A proline in a surface loop lay at the heart of this binding site, with side chains from both helices of a 67-residue minibinder gathered around it. It belonged to the target, a (2Fe-2S) ferredoxin domain-containing protein from Oscillochloridaceae. All structures and binding effects described here were computed, and would need experiments to confirm them.

Target sequence: MGKRDRERGPSIEQVARNGQPCIAVCGGKHCLRAGGGMIQQAAEAAVQEAGLTQAVTVVQTRCQDFCDDGPVLTLVPGMYPYLRLCPVSTRQIVLEHVRDGRPVLEKLHRRMRKRLARKLDLD

Starting binder: QAFSAENRKKLEFFIEVFEEMRRASKRKKGGSKAADEALDERIDEMLESPHELFMESIRLRAEEAQQ

Folding the sequences together gives this model.
């Protein structure tokens, strides 16, 4: 069996287990078709804008299994899945959450959004 | 990669909860009320510390980059 039997790119779990802070952009075929390449570009630009190029890495992963809600990125190691992204919301996530520590609830996965909103007493 | 043993246990817990969220999203119909409540409780537990873990990892990475 040759090397071509391996899936391309790391899984989200592999990226998370490295322990390095990453913005993990879903690179599954469905997410890429939904615009994942533009999301990766927007995240990289926002990291530069925030002055974080040495502090956090943007990586592309294999499918993260949220493809009905693509494009997707997940912040690791905290495991924050952000769904239905566009370049504007991606920039918002990098500046508000990654730089400033404020999650962007509107784009967060609904189960996590619901529980986090209750903890922050927001609604 | 230099997480403490305690932080690595937290990380494995976060990964497990993340996987459960993915599975629950796929099977929206047919889920039990008890299973949904158990998942929500684990998400609450997860959310006690992921902000600190994430932000600390960024600070450690920035310190390493200056060396």
């Amino acid at each position: 069996m040759g090397k071509r039997d391996r899936e391309r790119g790391p899984s989200i779990e592999q990226v998370a287990r490295n322990g390095q802070p990453c913005i993990a952009v879903c690179g599954g075929k469905h997410c890429l078709r939904a615009g994942g390449g533009m999301i990766q570009q927007a995240a990289e630009a926002a990291v530069q804008e925030a002055g974080l190029t040495q502090a956090v890495t943007v990586v592309q992963t294999r499918c993260q299994d949220f493809c009905d809600d693509g494009p997707v990125l997940t912040l690791v190691p905290g495991m924050y899945p952000y769904l239905r992204l566009c370049p504007v919301s991606t920039r918002q996530i990098v500046l508000e959450h990654v730089r400033d520590g404020r999650p962007v609830l509107e784009k967060l996965h609904r189960r996590m959004r619901k529980r986090l909103a209750r903890k922050l007493d927001l609604d | 990669q230099a997480f403490s043993a305690e932080n690595r246990k937290k990380l494995e817990f976060f990964i497990e909860v993340f996987e459960e969220m993915r599975r629950a999203s796929k099977r929206k119909k047919g889920g039990s009320k008890a299973a949904d409540e158990a998942l929500d409780e684990r998400i609450d537990e997860m959310l006690e510390s992921p902000h600190e873990l994430f932000m600390e990892s960024i600070r450690l990475r920035a310190e390493e980059a200056q060396q």

The binder's first helix ran past target residues Glu13, Arg17, Phe66 and Met79. Its second helix stretched from the target's Arg111 and Arg115, past that proline, Pro77, to Ala55.

The first mutant, L47S/A62Y, altered the second helix. Binder Leu47 had rested against the target's Met112, Arg115, Leu116 and Lys119, while Ala62 had only grazed target Ala55. The mutant ranked lower than the starting design. Ser47 kept just a faint contact with target Arg115, and Tyr62 lay against target Leu52 and Ala55. Losing the leucine's nonpolar packing was the likely cost, although the mutations were not tested separately.

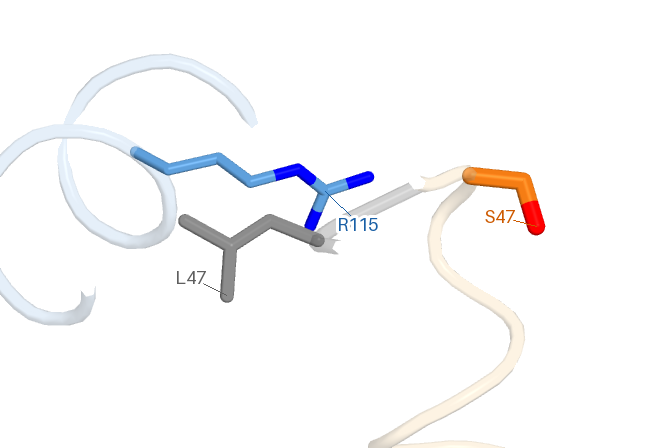
L47S beside target Arg115, with the old binder laid onto the new pose, the old side chain in gray, the new in orange and the target in blue. Each close-up shows one of several predicted models, with close polar atoms joined by dashes; the text goes by what most predictions agree on, which may be fewer bonds.

G31L/A62K was also made from the starting design, where binder Gly31, in the loop between the helices, had no consistent partner and Ala62 brushed target Ala55. The modelled interface improved, and this mutant became the running best. Leu31 just reached target Arg111, and Lys62 settled against Ala55. Lysine's long hydrocarbon stem may have supplied packing that alanine could not, but either mutation could have been responsible.

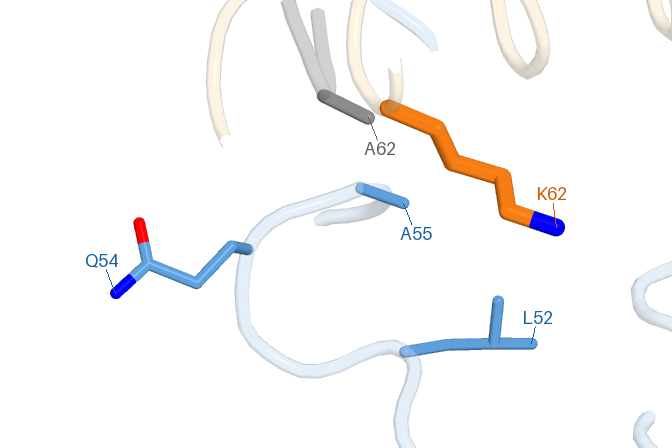
A62K with target Leu52, Gln54 and Ala55.

I15R/S25K put positive charges into the first helix. Binder Ile15 had contacted the target's Glu13, Ala16, Arg17 and Met79, and Ser25 had touched target Phe66. In silico, the mutant underperformed by a wide margin. It could not be placed reliably on the target, so there were no new contacts to interpret. Plausibly, a long, charged arginine did not fit the isoleucine's snug position beside target Arg17, though Lys25 may have contributed.

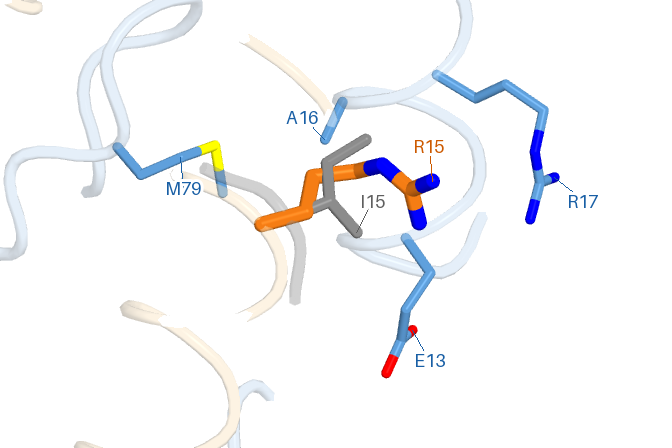
I15R with target Glu13, Ala16, Arg17 and Met79.

K62L exchanged the binder lysine lying on target Ala55 for a branched, nonpolar residue. It ranked below the running best. Leu62 retained Ala55 and also reached target Leu52, so the contacts did not explain the decline. Lysine's charge or flexibility may have suited this edge of the site.

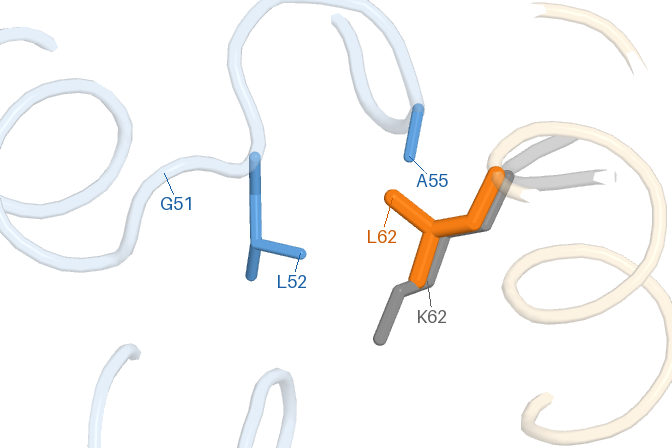
K62L near target Gly51, Leu52 and Ala55.

At the binder's amino terminus, Q1Y replaced a glutamine that had only skimmed target Gln20. The modelled interface deteriorated. Tyr1 found no lasting partner, and elsewhere binder Met46 lost contact with target Met79. An aromatic ring on a loose chain end probably had little opportunity to bury itself.

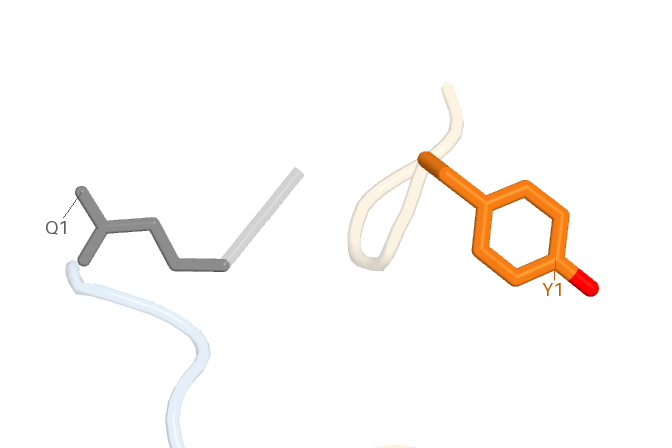
Q1Y, with the old binder laid onto the new pose and no target residue near enough to draw.

L31Y placed an aromatic ring in the binder's connecting loop, where leucine had lightly touched target Arg111. This mutant ranked far lower. Tyr31 made equally little contact, while binder Arg22 lost a hydrogen bond to the backbone of target Gln64, and binder Phe14 and Met46 parted from target Gly78 and Met79, respectively. The bulkier residue may have shifted how the helices sat on the target.

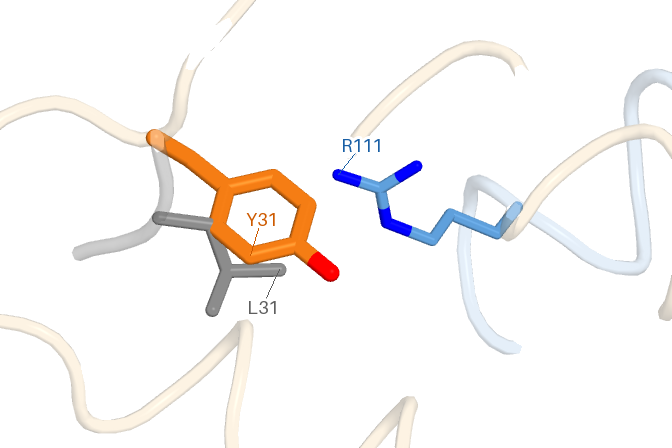
L31Y next to target Arg111.

M21Y/S49N changed a residue in each helix. Binder Met21 had leaned on target Met112, whereas Ser49 had no regular contact. The ranking was essentially unchanged, and neither mutation was kept. Tyr21 met the target's Pro81, His109, Arg111 and Met112 and hydrogen-bonded to His109, while Asn49 stayed unengaged. Binder Ile43, Met46 and Pro50 each lost packing, however, which may have cancelled the tyrosine's gains.

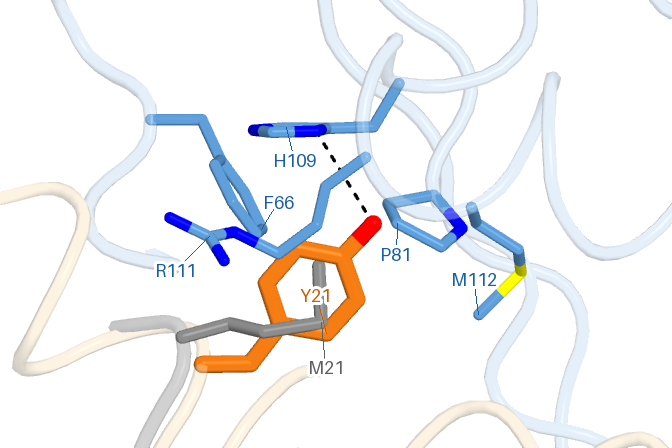
M21Y among target Phe66, Pro81, His109, Arg111 and Met112.

E48I/P50K fell in the middle of the second helix. Binder Glu48 had scarcely reached target Lys119, and Pro50 had lain against target Tyr80, with a hydrogen bond from its own backbone. The mutant performed about as well in silico as the running best, which stayed in place. Ile48 packed against Lys119, while Lys50 bonded to the backbone of target Gly78 and touched Met112. Binder Phe14, meanwhile, let go of target Gly78 and Met79, suggesting an even trade of contacts.

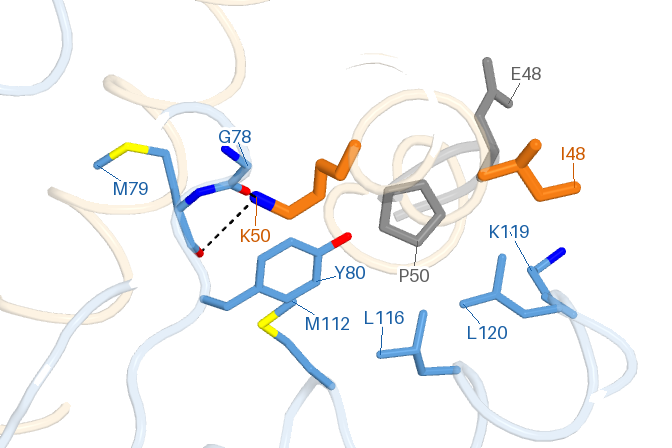
E48I/P50K with target Gly78, Met79, Tyr80, Met112, Leu116, Lys119 and Leu120.

F18Y/S25D returned to the first helix. Binder Phe18 had sat among the target's Ile12, Phe66, Thr74, Met79 and Pro81, with Ser25 also touching Phe66. The mutant ranked higher, and both mutations joined G31L/A62K in the running best. Tyr18 preserved the ring's packing and added hydrogen bonds to target Gln64 and Thr74. Asp25 hydrogen-bonded to target His109, despite lying near the like charge of target Asp69. A hydroxyl that found polar partners without displacing its ring was an attractive explanation, but its effect could not be separated from the aspartate's.

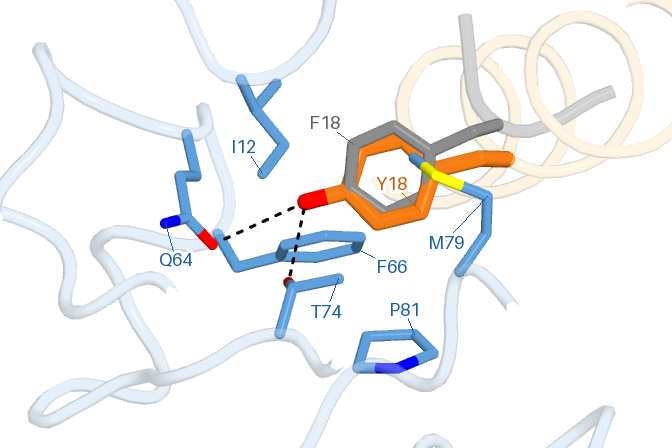
F18Y surrounded by target Ile12, Gln64, Phe66, Thr74, Met79 and Pro81.

D44W replaced a second-helix aspartate that had both packed against target Arg115 and formed a salt bridge with it. The modelled interface deteriorated sharply. Trp44 still lay against the arginine but offered no opposite charge, and binder Phe14 and Met46 lost contacts. A large ring was apparently a poor substitute for charge pairing on this basic target helix.

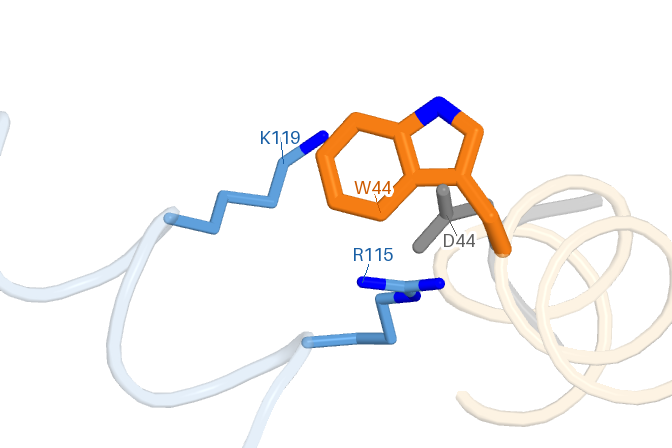
D44W beside target Arg115 and Lys119.

Next door, I43T made a smaller, more polar residue of the binder isoleucine that had rested on target Arg111 and Arg115. It heavily underperformed the running best in silico. Thr43 touched target Arg111 and Met112 but no longer Arg115, and new salt bridges from binder Asp36 and Asp44 did not make up the difference. Arginine has a nonpolar stem beneath its charged tip, and isoleucine probably covered those stems better.

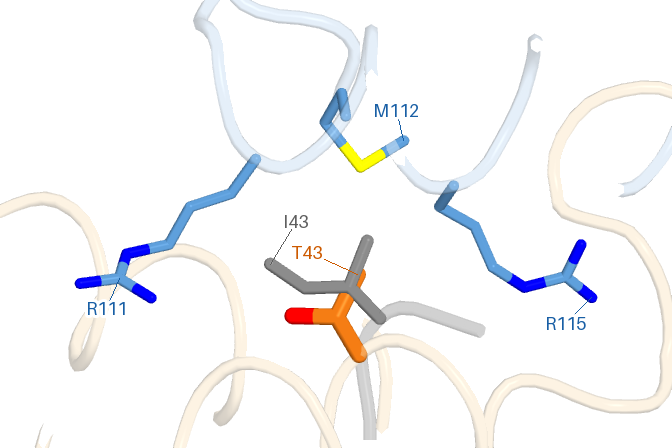
I43T with target Arg111, Met112 and Arg115.

Farther along the second helix, L53V/K62M altered the leucine touching target Pro77 and the lysine touching target Ala55. The pair ranked lower. Val53 and Met62 each kept the same partner, so the contacts revealed neither the cause nor which mutation mattered.

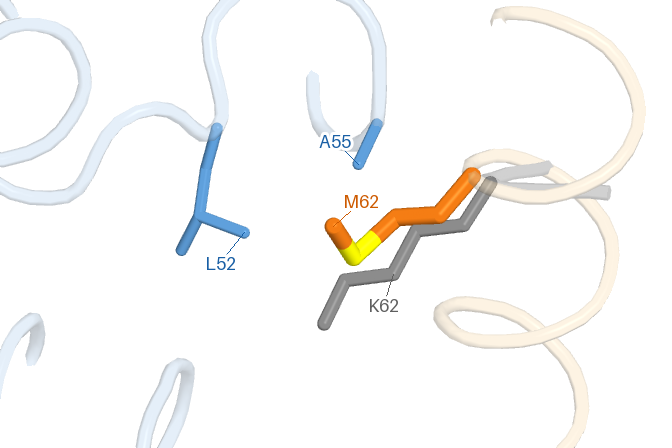
K62M near target Leu52 and Ala55.

L53V was then made alone, shortening the binder side chain on target Pro77 while leaving Lys62 intact. It too underperformed in silico, showing that this mutation was unfavorable by itself and leaving the effect of K62M uncertain. Val53 still reached the proline. Valine's shorter reach and weaker preference for helices could both have counted against it.

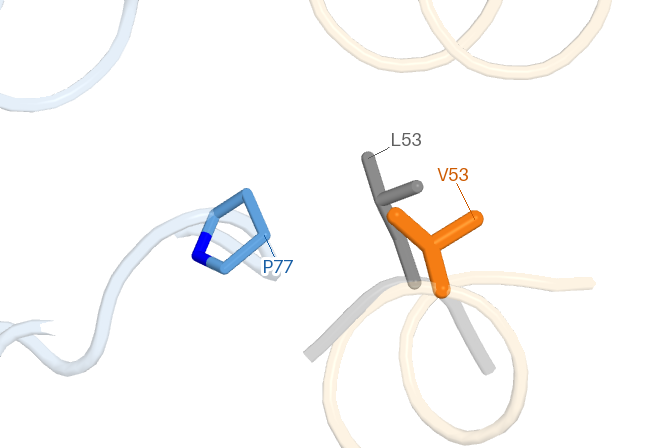
L53V against target Pro77.

K26H/L47Q involved both helices. Binder Lys26 had formed a salt bridge with target Asp65, and Leu47 had nestled among target Met112, Arg115, Leu116 and Lys119. The result was a much lower ranking. His26 hardly reached Asp65, and Gln47 only brushed Arg115, so a charge pair and a nonpolar patch vanished together. Both polar replacements of Leu47 had thus shed its packing, which suggested a need for a hydrophobic residue there, although neither was tested alone.

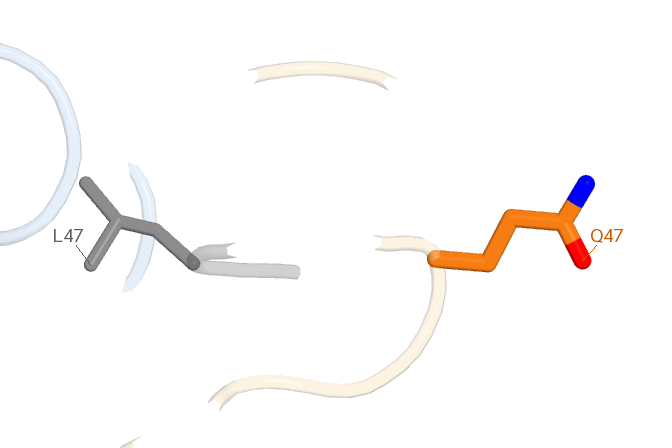
L47Q, with the old binder superimposed on the new pose and no target residue close enough to show.

F3Y/L11I made conservative changes near the binder's amino terminus. Phe3 had contacted target Gly19 and Pro77, and Leu11 had contacted target Ala16 and Pro77. With these mutations the modelled interface deteriorated. Ile11 kept the leucine's partners, but Tyr3 left the proline, lying against target Asn18 and Gly19 and bonding to the backbone of Arg17. Unlike Tyr18, this tyrosine gained a hydrogen bond while giving up a packing partner. That may have been the cost, though isoleucine's different shape could also have mattered.

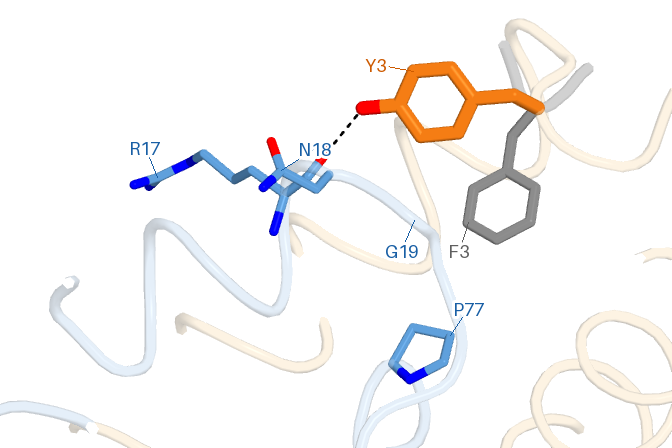
F3Y with target Arg17, Asn18, Gly19 and Pro77.

P50N replaced the proline in the binder's second helix, which in the current running best had no persistent target contact. The modelled interface improved greatly, and the mutation was kept. Asn50 packed against target Gly78 and Tyr80, hydrogen-bonding to the glycine's backbone and to the tyrosine. Binder Phe54 also gained contact with Tyr80, and Ile58 with target Val56. Removing proline may have eased the helix, but lysine here, alongside E48I in an earlier background, had brought no gain. The fit of asparagine's short amide therefore seemed the likelier explanation.

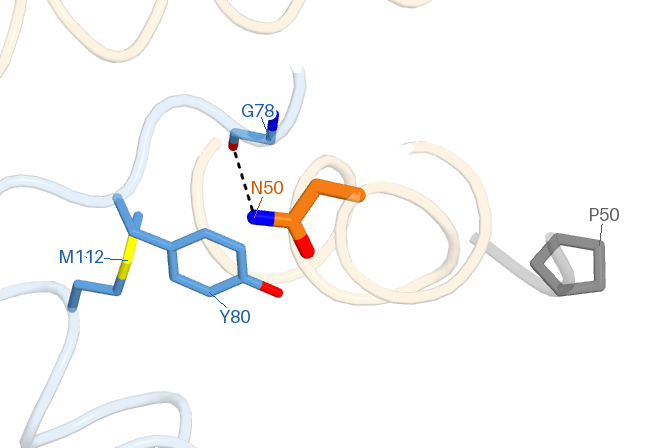
P50N with target Gly78, Tyr80 and Met112, the old binder laid onto the new pose.

The best design overall was F18Y/S25D/G31L/P50N/A62K, which ranked far higher than the start and had a confidently predicted interface.

Final binder: QAFSAENRKKLEFFIEVYEEMRRADKRKKGLSKAADEALDERIDEMLESNHELFMESIRLRKEEAQQ

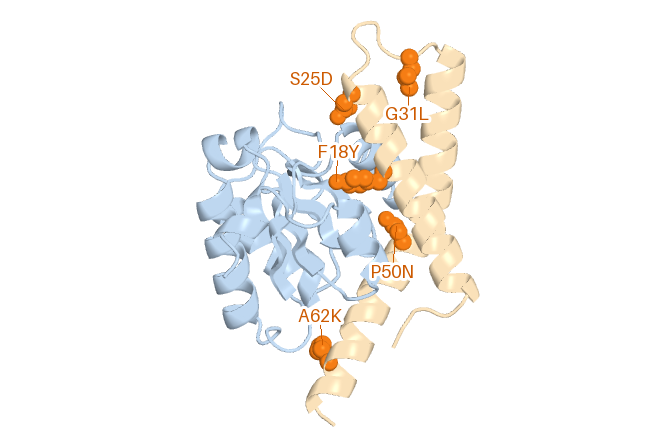
The final complex, with the target in pale blue, the binder in pale orange and side chains that differ from the start as orange spheres.

Against this target, the predictions favored a nonpolar core with well-placed hydrogen bonds. Binder Phe3, Leu11, Leu53 and Phe54 enclosed target Pro77, while Phe14, Ile15 and Met46 covered target Met79. The clearest gain came from asparagine at binder position 50, bonding to target Gly78 and Tyr80. Tyrosine at 18, reaching target Gln64 and Thr74, was favored together with aspartate at 25 beside target His109. The target's Arg111 and Arg115 were best met by both acidic and aliphatic binder residues, with aspartates at 36, 40 and 44 alongside Ile43 and Leu47. At the margins, the preferred binder paired Lys26 with target Asp65 and carried Leu31 together with Lys62.

The predictions disfavored bulky aromatics at binder positions 1, 31 and 44, smaller side chains at 43 and 53, and leucine in place of lysine at 62. On the less certain evidence of paired mutations, they also argued against polar residues at 47, positive charges at 15 and 25, and hydrogen bonds gained at the expense of packing on target Pro77.